# Changing a minibinder against archaeal ribonuclease VapC9

Target, ribonuclease VapC9: MKKILLDANFLLLPFESKLDLFGEIERIVGEPHSFFTTKSVKLELERFADLKNKKAVAAGCALSYLLPKIALIEDAGYADDSLFALAKKEKFIVCTNDAGLRSRLRAEKIPTIIMRNHKLALL

Starting binder: MKKEIDKEVKKLAKLFKKMEPKDAAKIIKYIAKNEPKYFKKKLKDLVKDFKKQDKKFRKYADEVLKELQ

This is the structural model for those sequences.
Amino acid sequence: MKKILLDANFLLLPFESKLDLFGEIERIVGEPHSFFTTKSVKLELERFADLKNKKAVAAGCALSYLLPKIALIEDAGYADDSLFALAKKEKFIVCTNDAGLRSRLRAEKIPTIIMRNHKLALL
Amino acid sequence: MKKEIDKEVKKLAKLFKKMEPKDAAKIIKYIAKNEPKYFKKKLKDLVKDFKKQDKKFRKYADEVLKELQ
Repeated sequence: MKKILLDANFLLLPFESKLDLFGEIERIVGEPHSFFTTKSVKLELERFADLKNKKAVAAGCALSYLLPKIALIEDAGYADDSLFALAKKEKFIVCTNDAGLRSRLRAEKIPTIIMRNHKLALL
Repeated sequence: MKKEIDKEVKKLAKLFKKMEPKDAAKIIKYIAKNEPKYFKKKLKDLVKDFKKQDKKFRKYADEVLKELQ
């Protein structure tokens, strides 16, 4: 069972860029899998939802529609630090486009899903 | 289950009113594709209501309803 850990910006993708997020991940992983995110990512989405822009609307959709379909891991601190710490401790594939988080994950050889040229790729 | 879906559709409706009609139409189709019949029915009802209330959305409404068949 593969464990897929999603950052905040990945949860926005279905609503910002029309990406079939779960379908695309299923295609590239090709194995039984479960989706996870963290309380800190949920809080980040909640802060986005308070803004006055298109991101706020996308964050609202993610909170209302996607979050209830994803397992929520309790954590503390900043979202990227917590995602990294979880991925070091457990076998996760992390979904992120954040350059800093990607660099940290690569250094630890943790598998990562990114979005590049409107497609998802497993690194 | 039905009560929870009705609540969810109400939340989504408020969000869709804040979007460009083109974007809202795409998201409605995405959600309907991945949900059971009752949710899809509630989304159809929402699109019909938007068609009556929002002249900018009317342009997309028939296409969306056809795809939700």

Every structure and outcome here is a computational prediction, not a measurement.

## F39Y

Q: Suppose F39Y were present. Would the design become a poorer binder?

A: No, it is predicted to be a better one. F39, on the binder's third helix, only grazes target Y65. Tyrosine adds a hydroxyl and rests more fully against that ring, while binder K11 and L12 gain contacts with target S64 and C61, respectively. The closer fit may explain the gain. This mutant becomes the incumbent, the design that further changes build on.

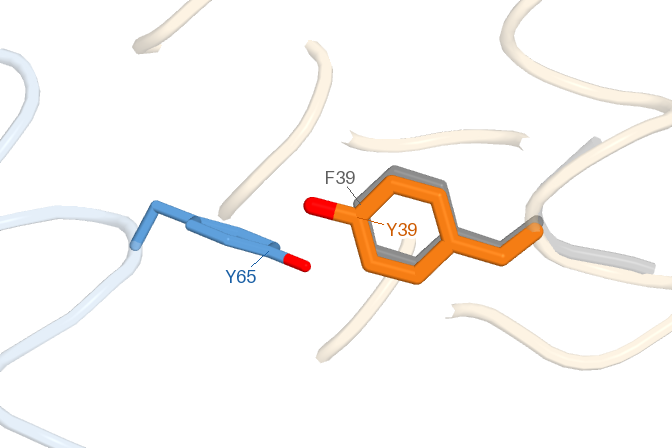
F39Y beside target Y65, with the old side chain gray, the new one orange and the target blue. These views use one predicted model apiece and draw its polar contacts as dashes; the description keeps to bonds found in a majority of the models.

## E8Q

Q: Does the E8Q mutant enhance binding?

A: Yes, predicted binding improves greatly. On the binder's first helix, E8 brushes target S64, Y65, P68 and K69, and neutral glutamine brushes all but K69. These faint contacts do not explain so large a gain. E8Q is carried forward.

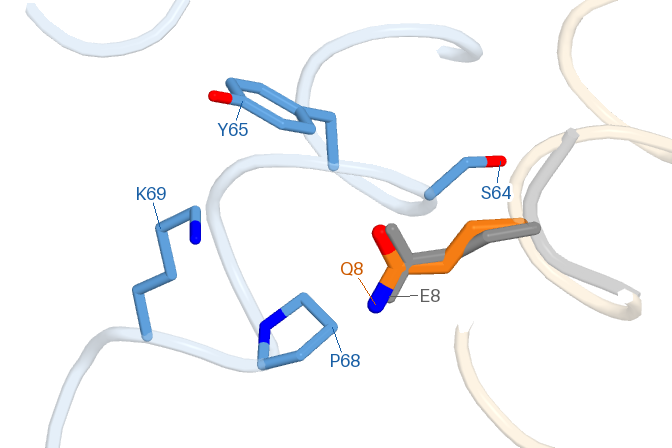
E8Q near target S64, Y65, P68 and K69.

## K66E

Q: Does K66E improve binding?

A: No, it is roughly neutral in the prediction. The change reverses a charge on the binder's fourth helix, where neither side chain makes lasting contact with the target. The incumbent stays.

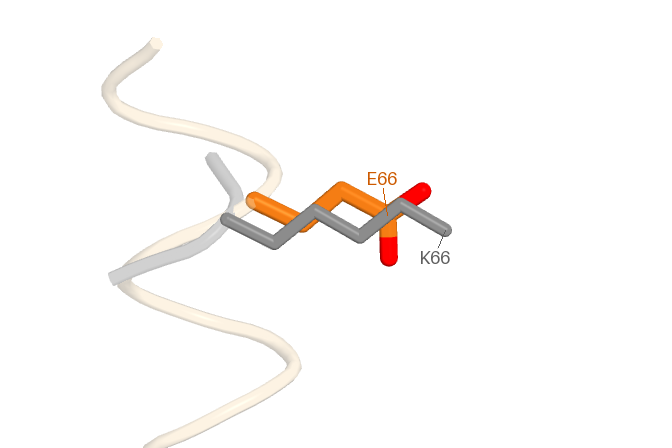
K66E, with no target residue close enough to draw.

## Y30N and E35Q

Q: Suppose Y30N and E35Q were present. Would binding suffer?

A: Yes, predicted binding is far poorer. In the incumbent, Y30 on the second helix lies against target P14 and D20. Binder loop residue E35 leans on target Y65, hydrogen bonds to it and forms a salt bridge with target K69. The mutant gives up both a ring and a charge, and it cannot be placed reliably on the target. Either loss could be responsible, and neither change is kept.

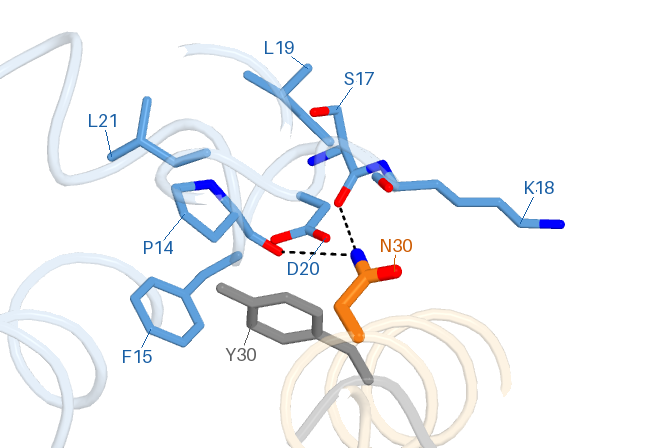
Y30N near target P14, F15 and D20.

## E35V

Q: Does the E35V mutant enhance binding?

A: No, it sharply reduces predicted binding and leaves the binder's position uncertain. Valine's nonpolar side chain can supply neither the hydrogen bond to target Y65 nor the salt bridge to target K69, which suggests that these links help anchor the loop. E35 stays.

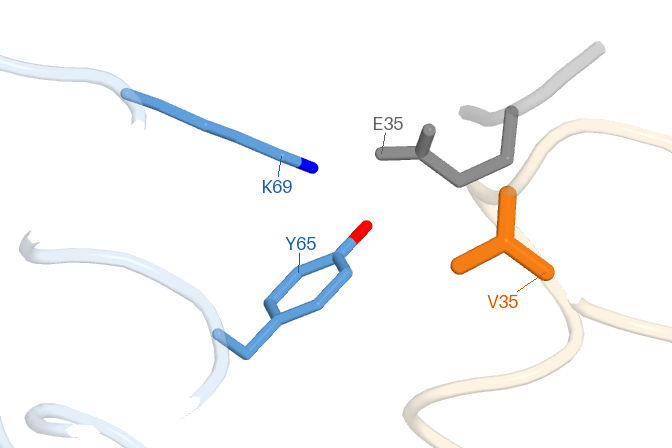
E35V beside target Y65 and K69.

## L12S, Y30F and I31S

Q: Do L12S, Y30F and I31S together improve binding?

A: No, they make computed binding far worse, with no dependable arrangement of the complex. Binder L12 touches target C61, and I31 on the second helix touches target Y65. Small polar serines would remove hydrophobic bulk at both sites, while Y30F removes only a hydroxyl near target P14 and D20. The serines are plausible culprits, though this mutant cannot separate the three. All are dropped.

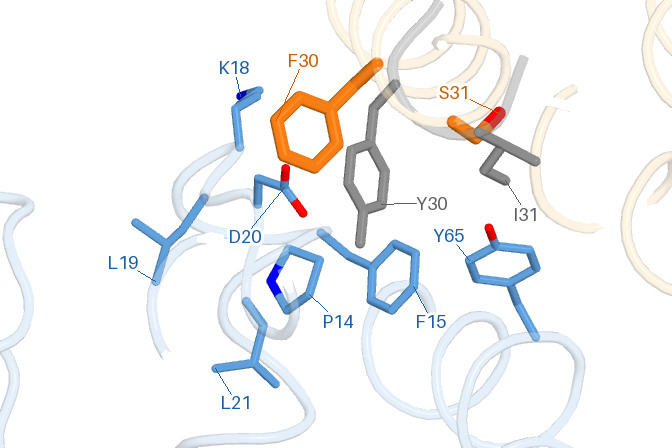
Y30F and I31S, laid onto the earlier design's pose, near target P14, F15, D20 and Y65.

## E4D, L15R and E35K

Q: Suppose the binder carried E4D, L15R and E35K. Would it bind less well?

A: Yes, far less well in the prediction, which finds no trustworthy placement. On the first helix, E4D shortens a side chain that skims target P68, and L15R puts a charge where leucine covers target V57, G60 and C61. E35K would turn attraction to target K69 into repulsion. The latter two look costly, but their shares are unknown. The incumbent stands.

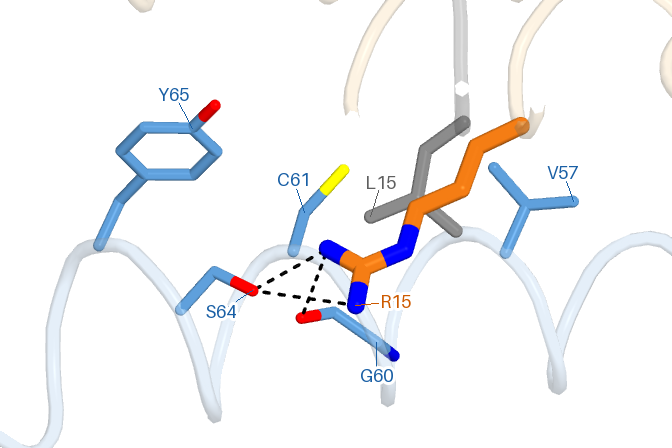
L15R near target V57, G60 and C61.

## E35D

Q: Does the E35D mutant enhance binding?

A: No, modelled binding falls steeply. Like glutamate, aspartate touches and hydrogen bonds to target Y65 and pairs with target K69. Binder L12 even gains contact with target Y65, and binder K33 forms a salt bridge with target D20. The contacts do not account for the loss, though a side chain one carbon shorter might strain the loop. E35 is retained.

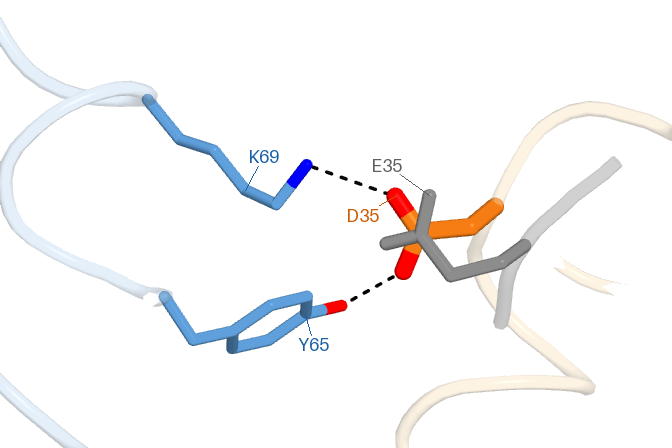
E35D beside target Y65 and K69.

## L15I, I27V and Y39V

Q: Do L15I, I27V and Y39V improve binding?

A: No, predicted binding is far worse, and the docking becomes uncertain. L15I moves a branch closer to the backbone opposite target V57, G60 and C61. I27V trims a second-helix residue that meets target F15, and Y39V removes the ring beside target Y65. All three replacements are hydrophobic, so shape and size probably matter somewhere in this set. None is kept.

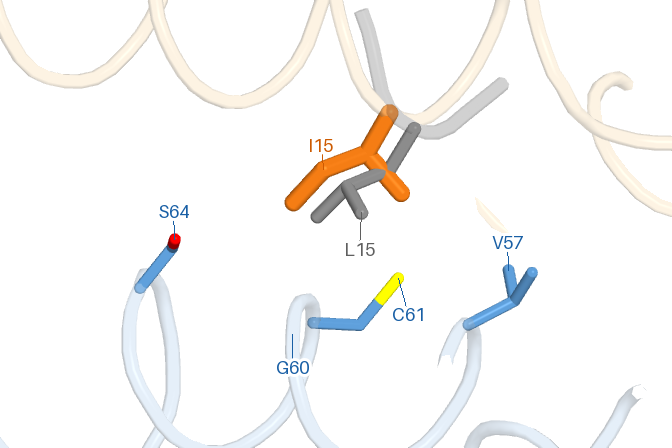
L15I near target V57, G60, C61 and S64.

## E4S, L12Y and L15F

Q: Suppose E4S, L12Y and L15F were present. Would this be a poorer binder?

A: Yes, it is expected to be far poorer, and its pose is unresolved. Binder E4 has only a glancing contact with target P68, but the two leucines sit against the target helix bearing V57, G60 and C61. Rigid aromatic rings may be too bulky there, although no single change can be blamed. The incumbent is unchanged.

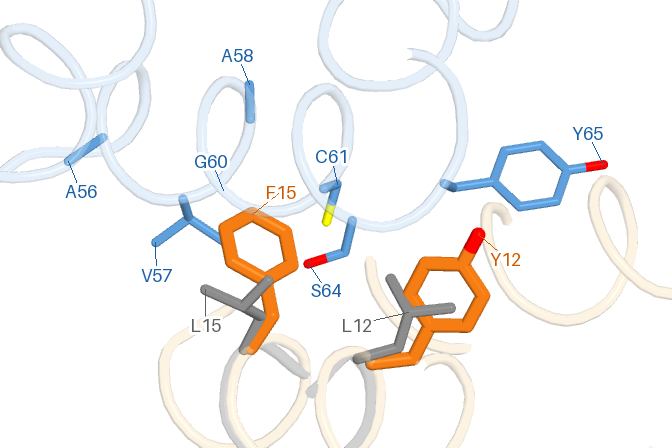
L15F and L12Y, laid onto the earlier design's pose, near target V57, G60, C61 and Y65.

## Y30H

Q: Does the Y30H mutant enhance binding?

A: No, it reduces predicted binding. Tyrosine reaches both P14 and D20 on the target, whereas histidine keeps only D20. The smaller, more polar ring probably covers the nonpolar proline less well. Y30 stays.

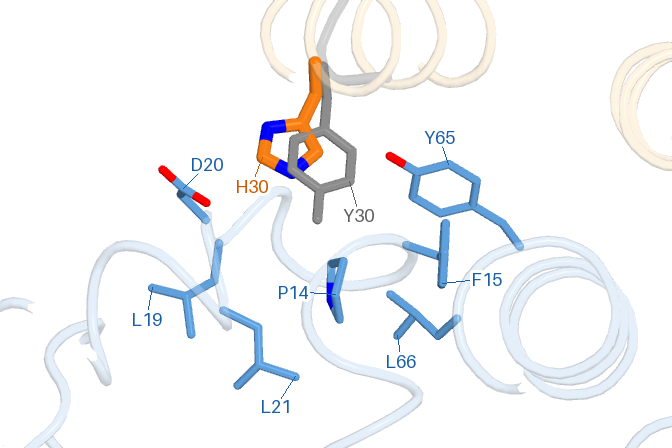
Y30H near target P14, F15, D20 and Y65.

## E4W and I27V

Q: Do E4W and I27V improve binding?

A: No, they make modelled binding much worse. Tryptophan turns a faint contact with target P68 into a fuller one, and valine still meets target F15. Binder K11 loses target S64, while binder Q8, K18 and K33 gain contacts with the target's S64 backbone, V57 and D20, respectively. Nothing here clearly explains the drop, and the pair is discarded.

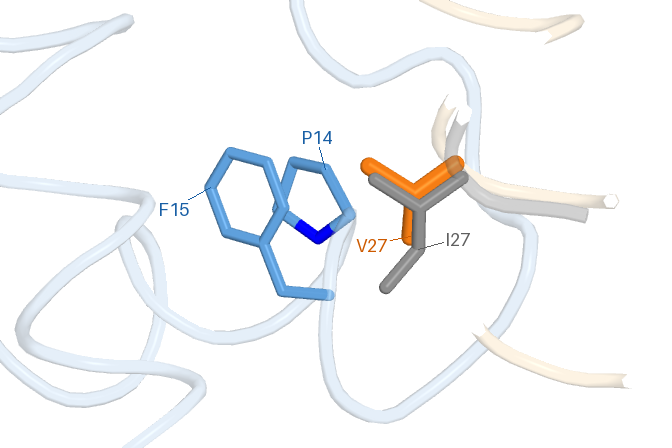
I27V beside target P14 and F15.

## Y39F

Q: Suppose Y39F restored the original phenylalanine. Would binding weaken?

A: Yes, it is predicted to weaken. Both rings lie against target Y65, and the mutant adds a hydrogen bond from Q8 to the target's S64 backbone and a salt bridge from K33 to target D20. The contacts leave the reason unclear, but swaps in both directions now favor tyrosine. Y39 remains.

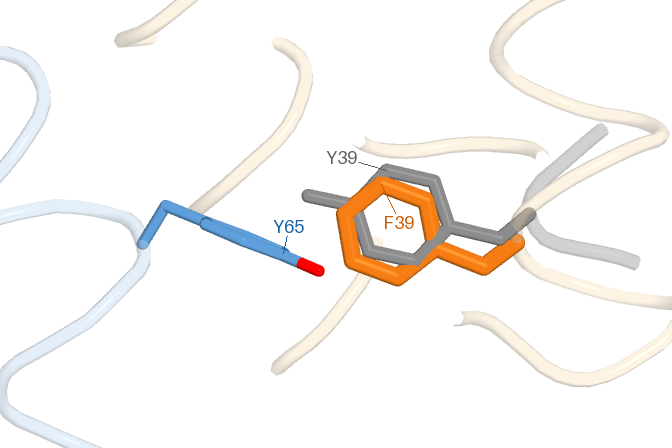
Y39F beside target Y65.

## I31K

Q: Does the I31K mutant enhance binding?

A: No, it greatly reduces computed binding, and no convincing complex emerges. Isoleucine offers a nonpolar surface to the ring of target Y65. Lysine would bring a charge into that contact, where shedding water is probably costly. I31 stays.

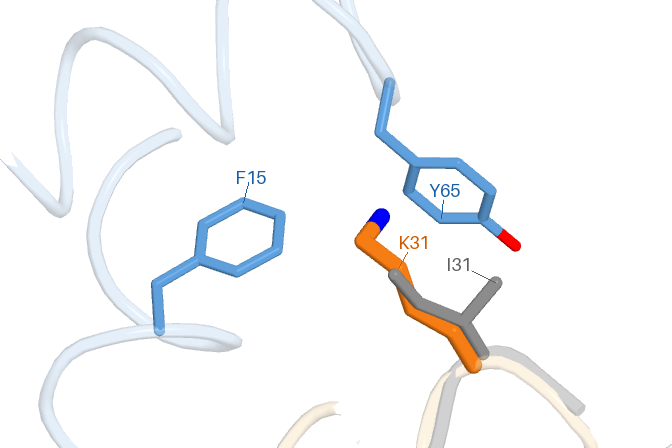
I31K, laid onto the earlier design's pose, near target F15 and Y65.

## P36G and D49E

Q: Do P36G and D49E improve binding?

A: Yes, predicted binding improves. Neither the loop position 36 nor the third-helix position 49 holds a steady contact with the target, before or after. Glycine might let the loop carrying binder E35 settle more comfortably, but the contacts show no cause, and either change could contribute. Both join the incumbent.

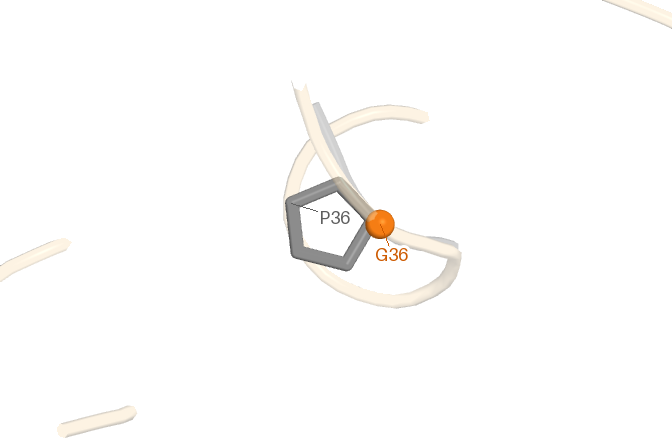
P36G, with no target residue close enough to draw.

## E35D alongside G36 and E49

Q: Suppose E35D were present in this incumbent. Would it become a poorer binder?

A: Yes, a far poorer one by prediction. Aspartate preserves the hydrogen bond to target Y65 and the salt bridge to target K69, but loses glutamate's snug fit against Y65. Losses in two backgrounds suggest that reach matters as well as charge. E35 is kept.

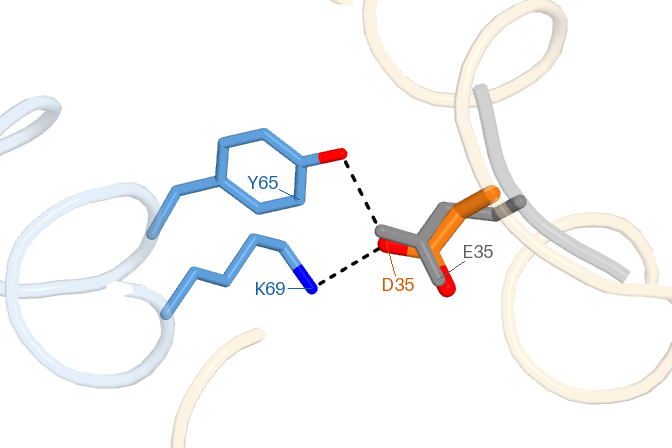
E35D with target Y65 and K69.

## K56E

Q: Does the K56E mutant enhance binding?

A: No, predicted binding is essentially unaltered. Neither lysine nor glutamate at this fourth-helix position consistently touches the target, which probably explains why reversing the charge matters so little. The incumbent stays.

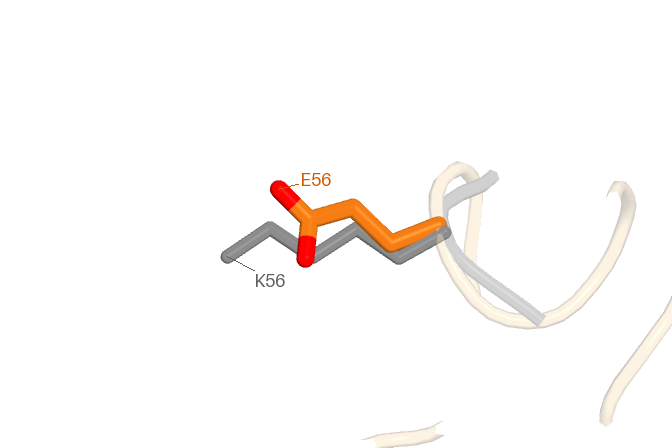
K56E, with no target residue close enough to draw.

## K11E, I27V and Y30F

Q: Do K11E, I27V and Y30F improve binding?

A: Yes, the prediction improves, and all three are kept. On the first helix, K11 simply rests on target S64, whereas E11 hydrogen bonds to it. V27 retains the contact with target F15. F30 keeps tyrosine's contacts with target P14, D20 and Y65 and adds target F15 and F22, perhaps because a ring without a hydroxyl suits this largely nonpolar patch. Binder K18 also gains target V57, and binder N34 gains target F22.

No change earns the credit alone. Still, I27V and Y30F both appear in earlier losing mutants, so a poor combination need not condemn each of its parts.

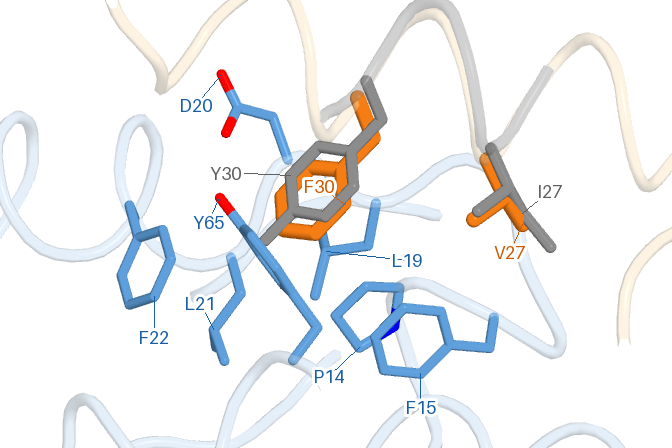
Y30F and I27V near target P14, F15, D20, F22 and Y65.

## What VapC9 wants from a binder

The best design overall: MKKEIDKQVKELAKLFKKMEPKDAAKVIKFIAKNEGKYYKKKLKDLVKEFKKQDKKFRKYADEVLKELQ

It carries E8Q, K11E, I27V, Y30F, P36G, F39Y and D49E. Its interface is confidently modelled, and it is predicted to bind far better than the starting design.

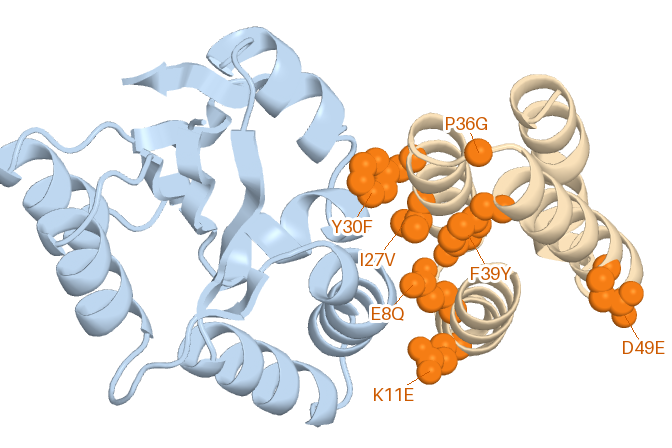
The final complex, with the target pale blue, the binder pale orange and side chains that differ from the start as orange spheres.

The predictions favor a binder that surrounds target Y65 with a nonpolar I31, a tyrosine at 39 and a glutamate at 35 that also reaches target K69. Lysine at 31 and valine at 35 are best avoided, as is even the conservative E35D.

They also favor a large aromatic ring at binder position 30, with phenylalanine spanning target P14, F15 and F22 in the best design and V27 alongside. Histidine at 30 fares worse than tyrosine.

On the binder's first helix, leucines at 12 and 15 suit the target's V57, G60 and C61 surface. Every mutant replacing them does far worse, though always with other changes present. Glutamine is strongly preferred to glutamate at 8, and E11 offers target S64 a hydrogen bond. Away from the interface, G36 and E49 are favored as a pair, while reversing the charge at 56 or 66 brings no predicted benefit.